Engineer: How does a nanobody grip a site where aromatic and sulfur-containing side chains lie among exposed charges? Ours is on a ketosteroid isomerase-like protein from Mucilaginibacter.

The target sequence is MTNKEIIAQVIEAFDNSDGATITSHMTDDVEWHMLGDQVYSGIETVKKFFNDNQDMKVTSSLKNHIIADGDTIVVNGEITCTISNGDLCNMYYCDIYELENFRIKKLTSYIVDKKG

The starting nanobody is QVQLQESGGGLVQAGGSLRLSCAASGTTYRIYEMGWYRQAPGKEREFVATIRSSGRIKYADSVKGRFTISRDNAKNTVYLQMNSLKPEDTAVYYCAVTRLSRFIFEYWGQGTQVTVSS

Co-folded model of the target and the binder:
């Protein structure tokens, strides 16, 4: 399975809030840099993030581009969710995956609110 | 994680007023929307009012003109001024917060009881 195919599975798992599948593709010393939010270091910290945030909204996403160059995969797109007052909420994202031996070593996430 | 602490509930006579407060703590950056929902016994939770960080406000039709939502962004606190209260407003009032990050999070308080007597 190529790095691009691995990341295609991971981005599908993000849409389903499937933390178990996402973390199964990470190294033990993974770093997740949610820019403008927090840095999560190590696989146990990432697992704890998903365990602590089981109230995450089910989202749908549009994947605009998946660009592969060796061990670096870049994915950008849009996230959409209906929140509890009935409104739509929309964001742009860009995720940069850096893999080591077919596992995610570093994930950097850029998030931009569509409404600014 | 966001922790929500509601206050200001209680017993009030019909026609009276109450002011609810809800303070958010923990991971409070990138809060998009704060608001109030309510649940009467035997009914589904229903939307009351929300306010965005931009200042945009939304009310349920049943409370328009009687309730006013506001927020203090520096304190991450949302308020609900409830005037002209009716027995039909009796419910547990829940604070809710939407935070936008790589994910969309919706956090809920434990609720505060509002009882409006005839």
């Amino acid at each position: 399975m190529t790095n691009k195919e691995i990341i295609a599975q991971v981005i599908e798992a993000f849409d389903n809030s499937d933390g178990a599948t996402i973390t199964s593709h990470m190294t033990d010393d993974v770093e997740w840099h949610m820019l403008g939010d927090q840095v999560y270091s190590g696989i146990e910290t990432v697992k704890k993030f998903f365990n602590d945030n089981q109230d995450m909204k089910v989202t749908s996403s549009l994947k605009n581009h998946i660009i592969a160059d060796g061990d670096t995969i870049v994915v950008n797109g849009e996230i959409t969710c209906t929140i509890s007052n009935g409104d739509l909420c929309n964001m742009y994202y860009c995720d940069i995956y850096e893999l080591e031996n077919f596992r995610i070593k570093k994930l950097t996430s850029y998030i931009v609110d569509k409404k600014g | 994680q966001v922790q929500l602490q509601e206050s200001g509930g209680g017993l009030v006579q019909a026609g009276g007023s109450l002011r609810l407060s809800c303070a958010a703590s923990g991971t409070t950056y990138r809060i998009y929307e704060m608001g109030w929902y309510r649940q009467a016994p035997g009914k589904e939770r229903e939307f009351v009012a929300t306010i965005r960080s931009s200042g945009r406000i939304k009310y349920a039709d049943s409370v328009k003109g009687r309730f006013t939502i506001s927020r203090d962004n520096a304190k991450n606190t949302v308020y609900l001024q409830m005037n002209s209260l009716k027995p039909e407003d009796t419910a547990v009032y829940y604070c809710a917060v939407t935070r936008l990050s790589r994910f969309i999070f919706e956090y809920w308080g434990q609720g505060t009881q509002v009882t409006v007597s005839s």

Analyst: It has to cover the greasy surface while giving polar groups partners to replace their water. All structures and outcomes here are computed by a prediction model, not measured. Numbering is sequential along each chain, with no antibody scheme. Each round is compared with the template, the best design so far.

Engineer: The first round changes the binder's arginine 52 to serine, serine 101 to glutamate and phenylalanine 105 to tyrosine. What happens?

Analyst: Predicted binding is weaker, so the template stays. Position 52, in CDR2, loses its salt bridge to target Asp87. In CDR3, Glu101 finds target Tyr40 but trades a hydrogen bond with Asp37 for a clash of charges. Tyr105 keeps the same neighbors, so I suspect the charge changes.

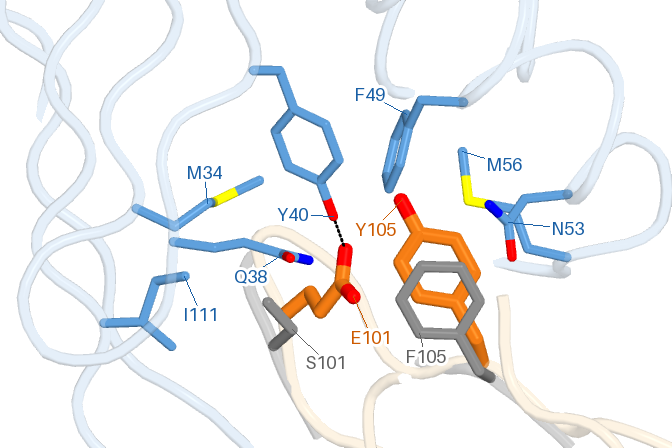
Serine 101 to glutamate and phenylalanine 105 to tyrosine near target Tyr40, Phe49 and Met56, with old side chains gray, new ones orange and target residues blue. In every panel, a dashed line is a polar contact in that particular model; only those that persist from model to model count as bonds in the text.

Engineer: And threonine 98 to valine, in CDR3?

Analyst: The predicted effect is about neutral, and it is not kept. Swapping a hydroxyl for a methyl turns a glancing contact with target Ile83 into packing, with no evident benefit.

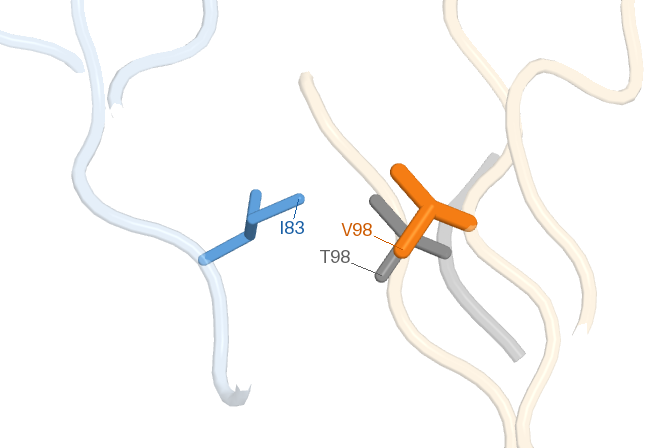
Threonine 98 to valine beside target Ile83.

Engineer: What about phenylalanine 105 to leucine?

Analyst: That is superior by the score and becomes the template. Leucine still lies against target Asn53 and Met56 but gives up Phe49. The contacts don't explain the gain.

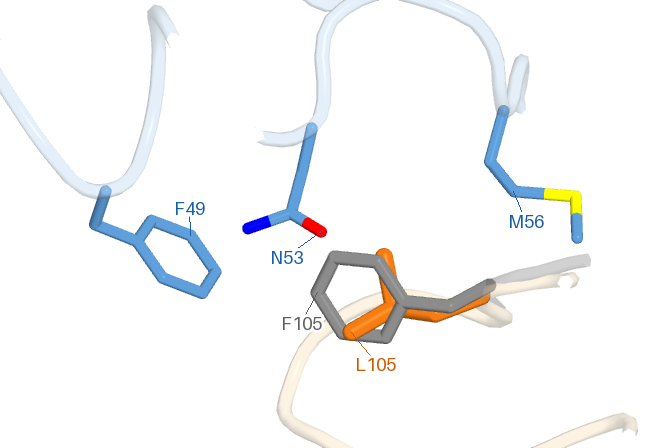
Phenylalanine 105 to leucine near target Phe49, Asn53 and Met56.

Engineer: Next door, isoleucine 104 to valine?

Analyst: It is predicted to weaken binding, so isoleucine stays. Both touch target Cys81, Cys89 and Met91. Valine, a carbon shorter, may fill that space less well in this template.

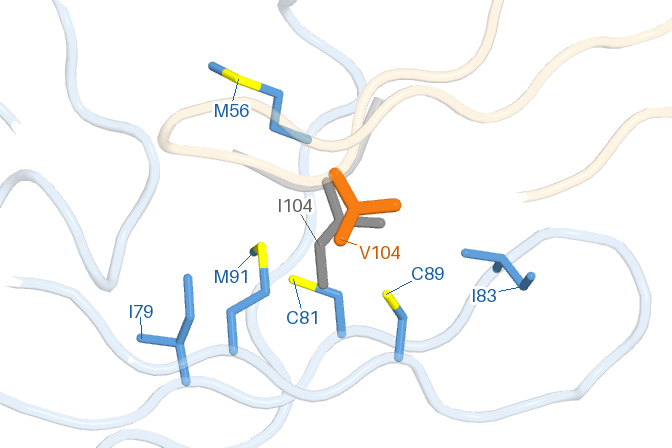
Isoleucine 104 to valine among target Cys81, Cys89 and Met91.

Engineer: Take tyrosine 29 to tryptophan, phenylalanine 103 to isoleucine and isoleucine 104 to aspartate together.

Analyst: The predicted effect is strongly negative, and all are dropped. Trp29, in CDR1, adds contact with target Gln38, but Ile103 no longer reaches target Phe14 and Trp32. Asp104 puts a charge among target Met56, Cys81 and Cys89. Lost aromatic packing and a poorly solvated carboxylate could both contribute.

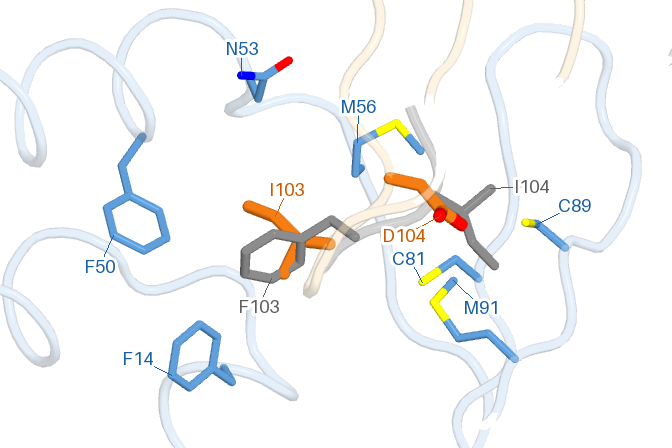
Phenylalanine 103 to isoleucine and isoleucine 104 to aspartate near target Phe14, Phe50 and Cys81.

Engineer: How about threonine 27 to asparagine, tyrosine 29 to asparagine and leucine 105 to phenylalanine?

Analyst: Predicted binding is stronger, making this the template. Where threonine only rested on target Gln38, Asn27 hydrogen-bonds to it and to Asp37. Asn29 adds a bond to that aspartate's backbone, and Phe105 regains target Phe49. Amides plausibly suit this polar edge, though no replacement is isolated. Binder Ile104 also sits differently now, pairing backbones with target Lys57.

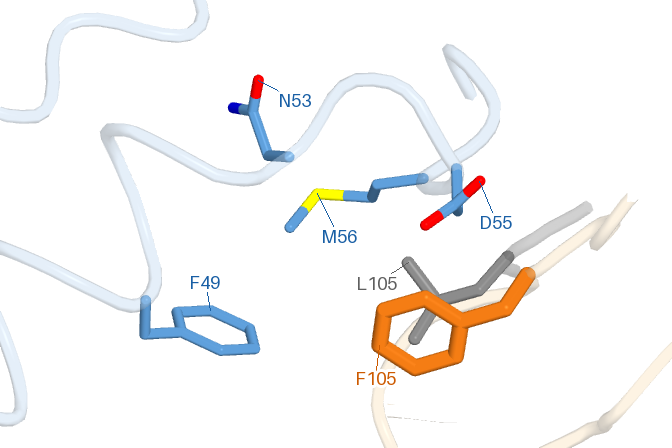
Leucine 105 to phenylalanine near target Phe49, Asp55 and Met56.

Engineer: What follows from arginine 99 to asparagine, serine 101 to tyrosine and phenylalanine 105 to histidine?

Analyst: The set is computed to be unfavorable and is discarded. Target Asp37 loses its salt bridge from position 99 and its hydrogen bond from 101. Tyr101 settles against target Met34 and Phe49, while His105 trades hydrophobic packing for bonds to target Asn53 and the Asp52 backbone. The new contacts apparently don't repay the losses.

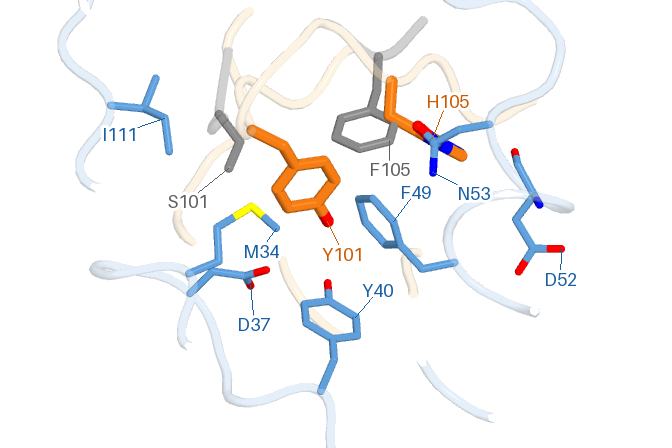
Serine 101 to tyrosine and phenylalanine 105 to histidine near target Asp37, Phe49 and Asn53.

Engineer: And glutamate 106 to arginine alone?

Analyst: It is far inferior by the score, so glutamate stays. Glu106 forms a salt bridge with target Lys57, hydrogen-bonds to Ser84 and pairs backbones with Asp55. Arginine's placement is too uncertain to describe, but a positive charge beside that lysine would probably be repelled.

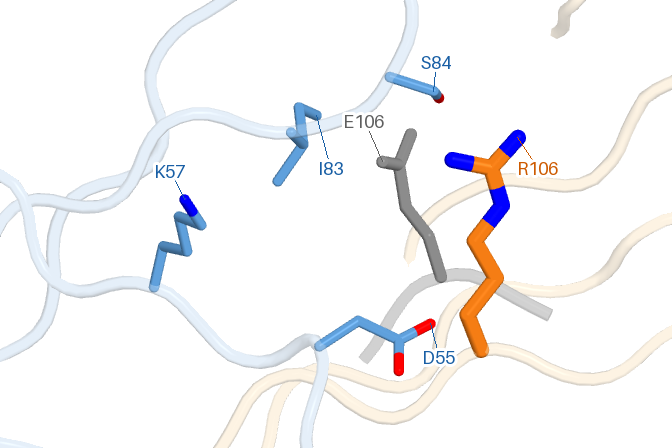
Glutamate 106 to arginine near target Asp55, Lys57 and Ser84.

Engineer: Consider glutamate 33 to tryptophan, threonine 50 to arginine and glutamate 106 to glycine.

Analyst: Predicted binding is much weaker, and none is retained. Trp33 removes a negative charge near target Asp87, and Arg50 forms a salt bridge there, but both positions lose hydrogen bonds to target Asn85. Gly106 gives up the glutamate's polar network. The whole binder shifts, which makes blame hard to assign.

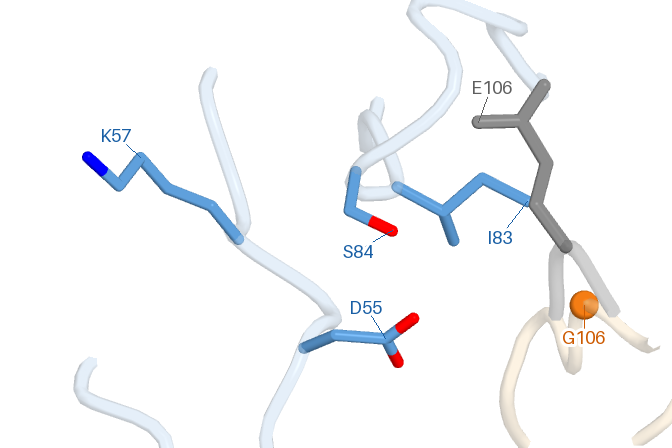
Glutamate 106 to glycine near target Lys57, Ile83 and Ser84.

Engineer: What of asparagine 27 to threonine, threonine 98 to leucine and glutamate 106 to glutamine?

Analyst: The predicted effect is negative, leaving the template unchanged. Thr27 only grazes target Asp37 and Gln38, while Leu98 keeps the contact with target Ile83. Gln106 hydrogen-bonds to target Lys57 and Ser84 but cannot form a salt bridge. The missing charge or the missing bonds at 27 could be responsible.

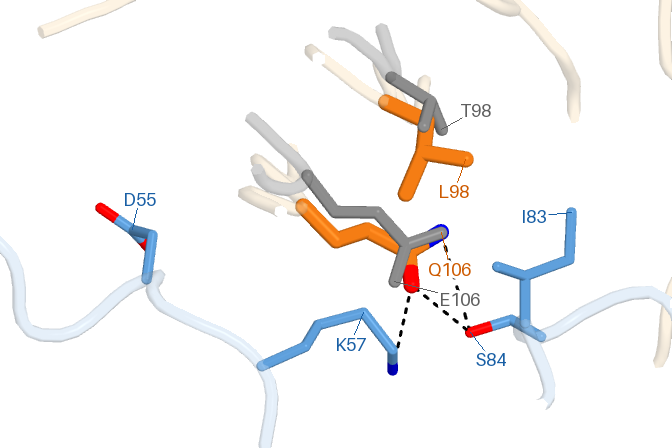
Glutamate 106 to glutamine and threonine 98 to leucine near target Lys57, Ile83 and Ser84.

Engineer: Does isoleucine 104 to serine matter?

Analyst: It is predicted to weaken binding sharply and is rejected. Isoleucine lies against target Lys57, Thr59 and Met91, whereas serine touches just Cys81. The backbone bond to Lys57 goes, as does binder Glu106's to target Asp55. Nonpolar bulk here seems to hold the neighboring backbone in place.

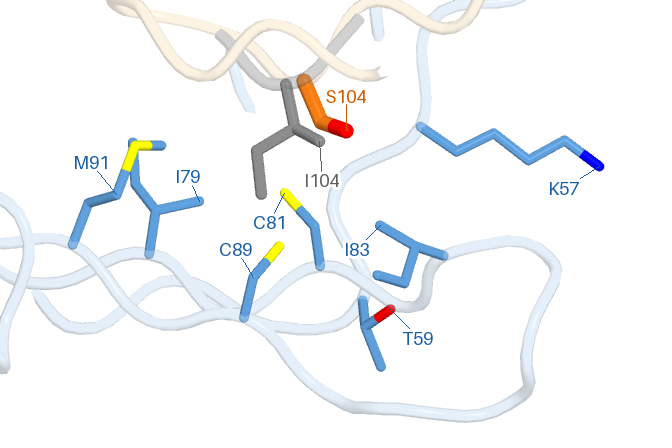
Isoleucine 104 to serine near target Lys57, Thr59, Cys81 and Met91.

Engineer: And isoleucine 104 to valine on the present template?

Analyst: This time the two are about level by the score, and isoleucine remains. Valine preserves the backbone bond and the packing on target Lys57 and Thr59, exchanging Met91 for Cys81. Its earlier cost apparently depends on how the loop sits.

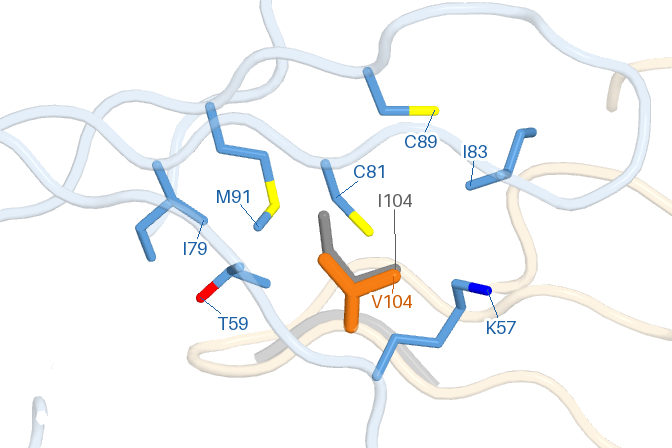
Isoleucine 104 to valine near target Lys57, Thr59 and Cys81.

Engineer: Suppose isoleucine 104 to valine comes with asparagine 27 to threonine and asparagine 29 to arginine.

Analyst: That combination is computed to be unfavorable and is set aside. Valine sits as it does alone, which points toward CDR1. Arg29 keeps the asparagine's contacts with target Asp37 without adding a salt bridge, while position 27 again loses its hydrogen bonds, the likelier cost.

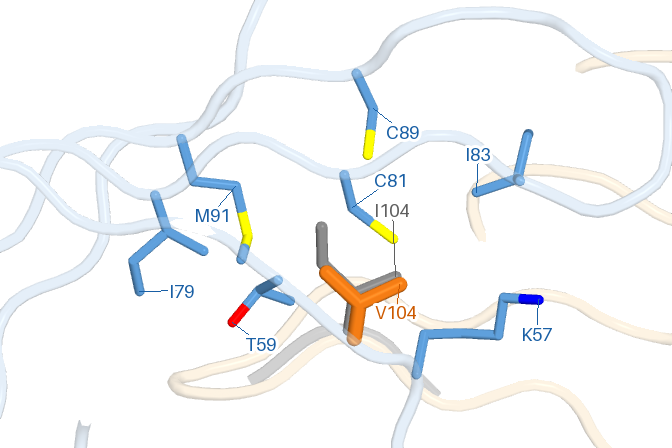
Isoleucine 104 to valine beside target Lys57, Cys81 and Met91.

Engineer: How do arginine 52 to histidine, arginine 99 to tyrosine and serine 101 to arginine fare?

Analyst: They are far inferior by the score, so the template holds. His52 and Tyr99 find no lasting partner, forfeiting salt bridges to target Asp87 and Asp37. Arg101 forms its own with Asp37, but binder Arg30 loses the one with target Asp113. A relocated charge seems not to make up for those losses.

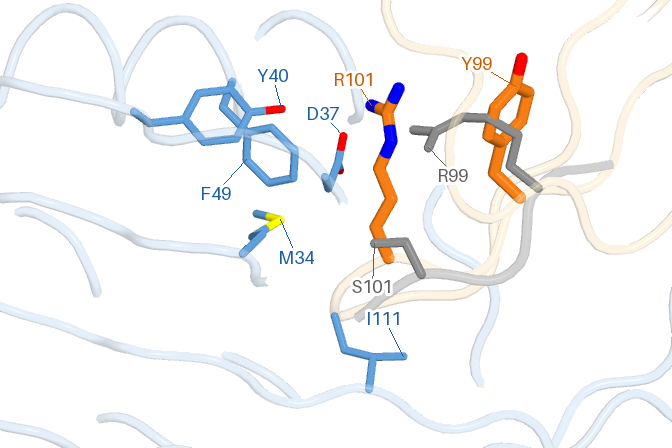
Serine 101 to arginine and arginine 99 to tyrosine near target Asp37 and Tyr40.

Engineer: What about arginine 30 to isoleucine, tyrosine 32 to methionine and isoleucine 104 to valine?

Analyst: The predicted effect is large and negative, so none carries forward. Position 30 loses its salt bridge to target Asp113 and its packing on Gly36 and Ile111. Met32 still touches target Cys89, but Val104 now lacks the backbone bond to target Lys57. Since valine alone is tolerated here, the CDR1 replacements may be unsettling CDR3.

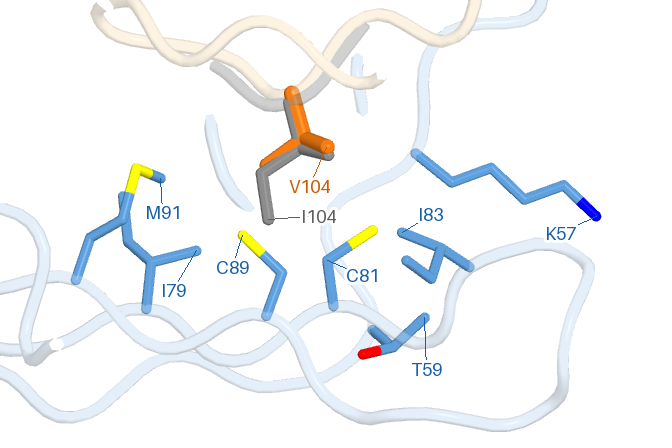
Isoleucine 104 to valine near target Cys81, Cys89 and Met91.

Engineer: And arginine 56 to lysine, threonine 98 to valine and isoleucine 104 to valine?

Analyst: Together they are predicted to strengthen binding, and they enter the template. Neither residue at CDR2 position 56 makes lasting contact. Val98 lies against target Ile83, as threonine does, and Val104 keeps the backbone bond to target Lys57 while exchanging Met91 for Cys81. Neither valine helps when tried alone, and the contacts leave the gain unexplained.

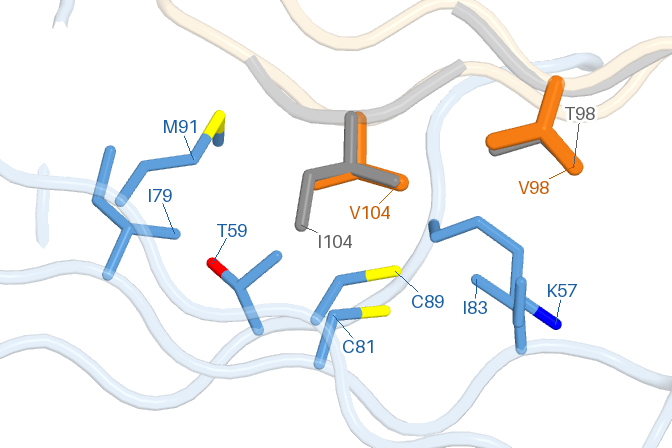
Isoleucine 104 to valine and threonine 98 to valine near target Lys57, Cys81 and Ile83.

Engineer: Which design is best overall?

Analyst: That last one, far superior to the start by the score, with a confidently predicted interface. It carries Asn27, Asn29, Lys56, Val98 and Val104.

Its sequence is QVQLQESGGGLVQAGGSLRLSCAASGNTNRIYEMGWYRQAPGKEREFVATIRSSGKIKYADSVKGRFTISRDNAKNTVYLQMNSLKPEDTAVYYCAVVRLSRFVFEYWGQGTQVTVSS

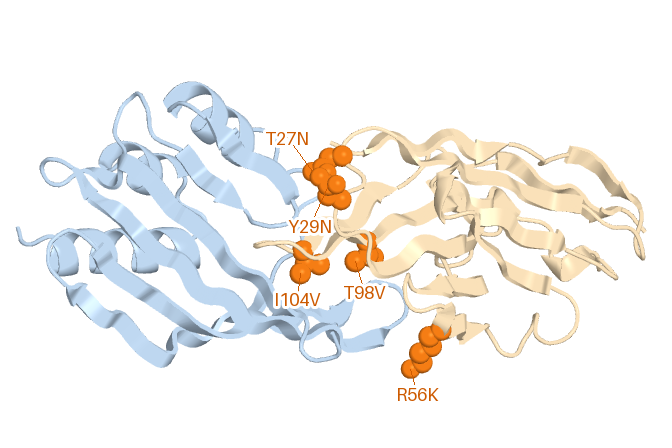
The final complex, with the target pale blue, the binder pale orange and side chains that differ from the start as orange spheres.

Engineer: So what does this target want from a binder?

Analyst: The predictions favor a hydrophobic CDR3 center with matched polar groups around it. Binder Phe103 meets target Phe14, Trp32 and Phe49, position 104 wants isoleucine or valine, and 105 accommodates leucine or phenylalanine. Glu106 supplies an acid for target Lys57. Binder Arg102 pairs with target Asp95, though it is never varied.

At the edges, the favored designs have asparagines at 27 and 29, Ser101 and Arg99 around target Asp37, Arg30 facing target Asp113, and Arg52 facing target Asp87. That evidence comes from grouped replacements and is less certain.

The predictions argue against small polar or charged residues at 104, a positive charge at 106, and trading established salt bridges for contacts elsewhere.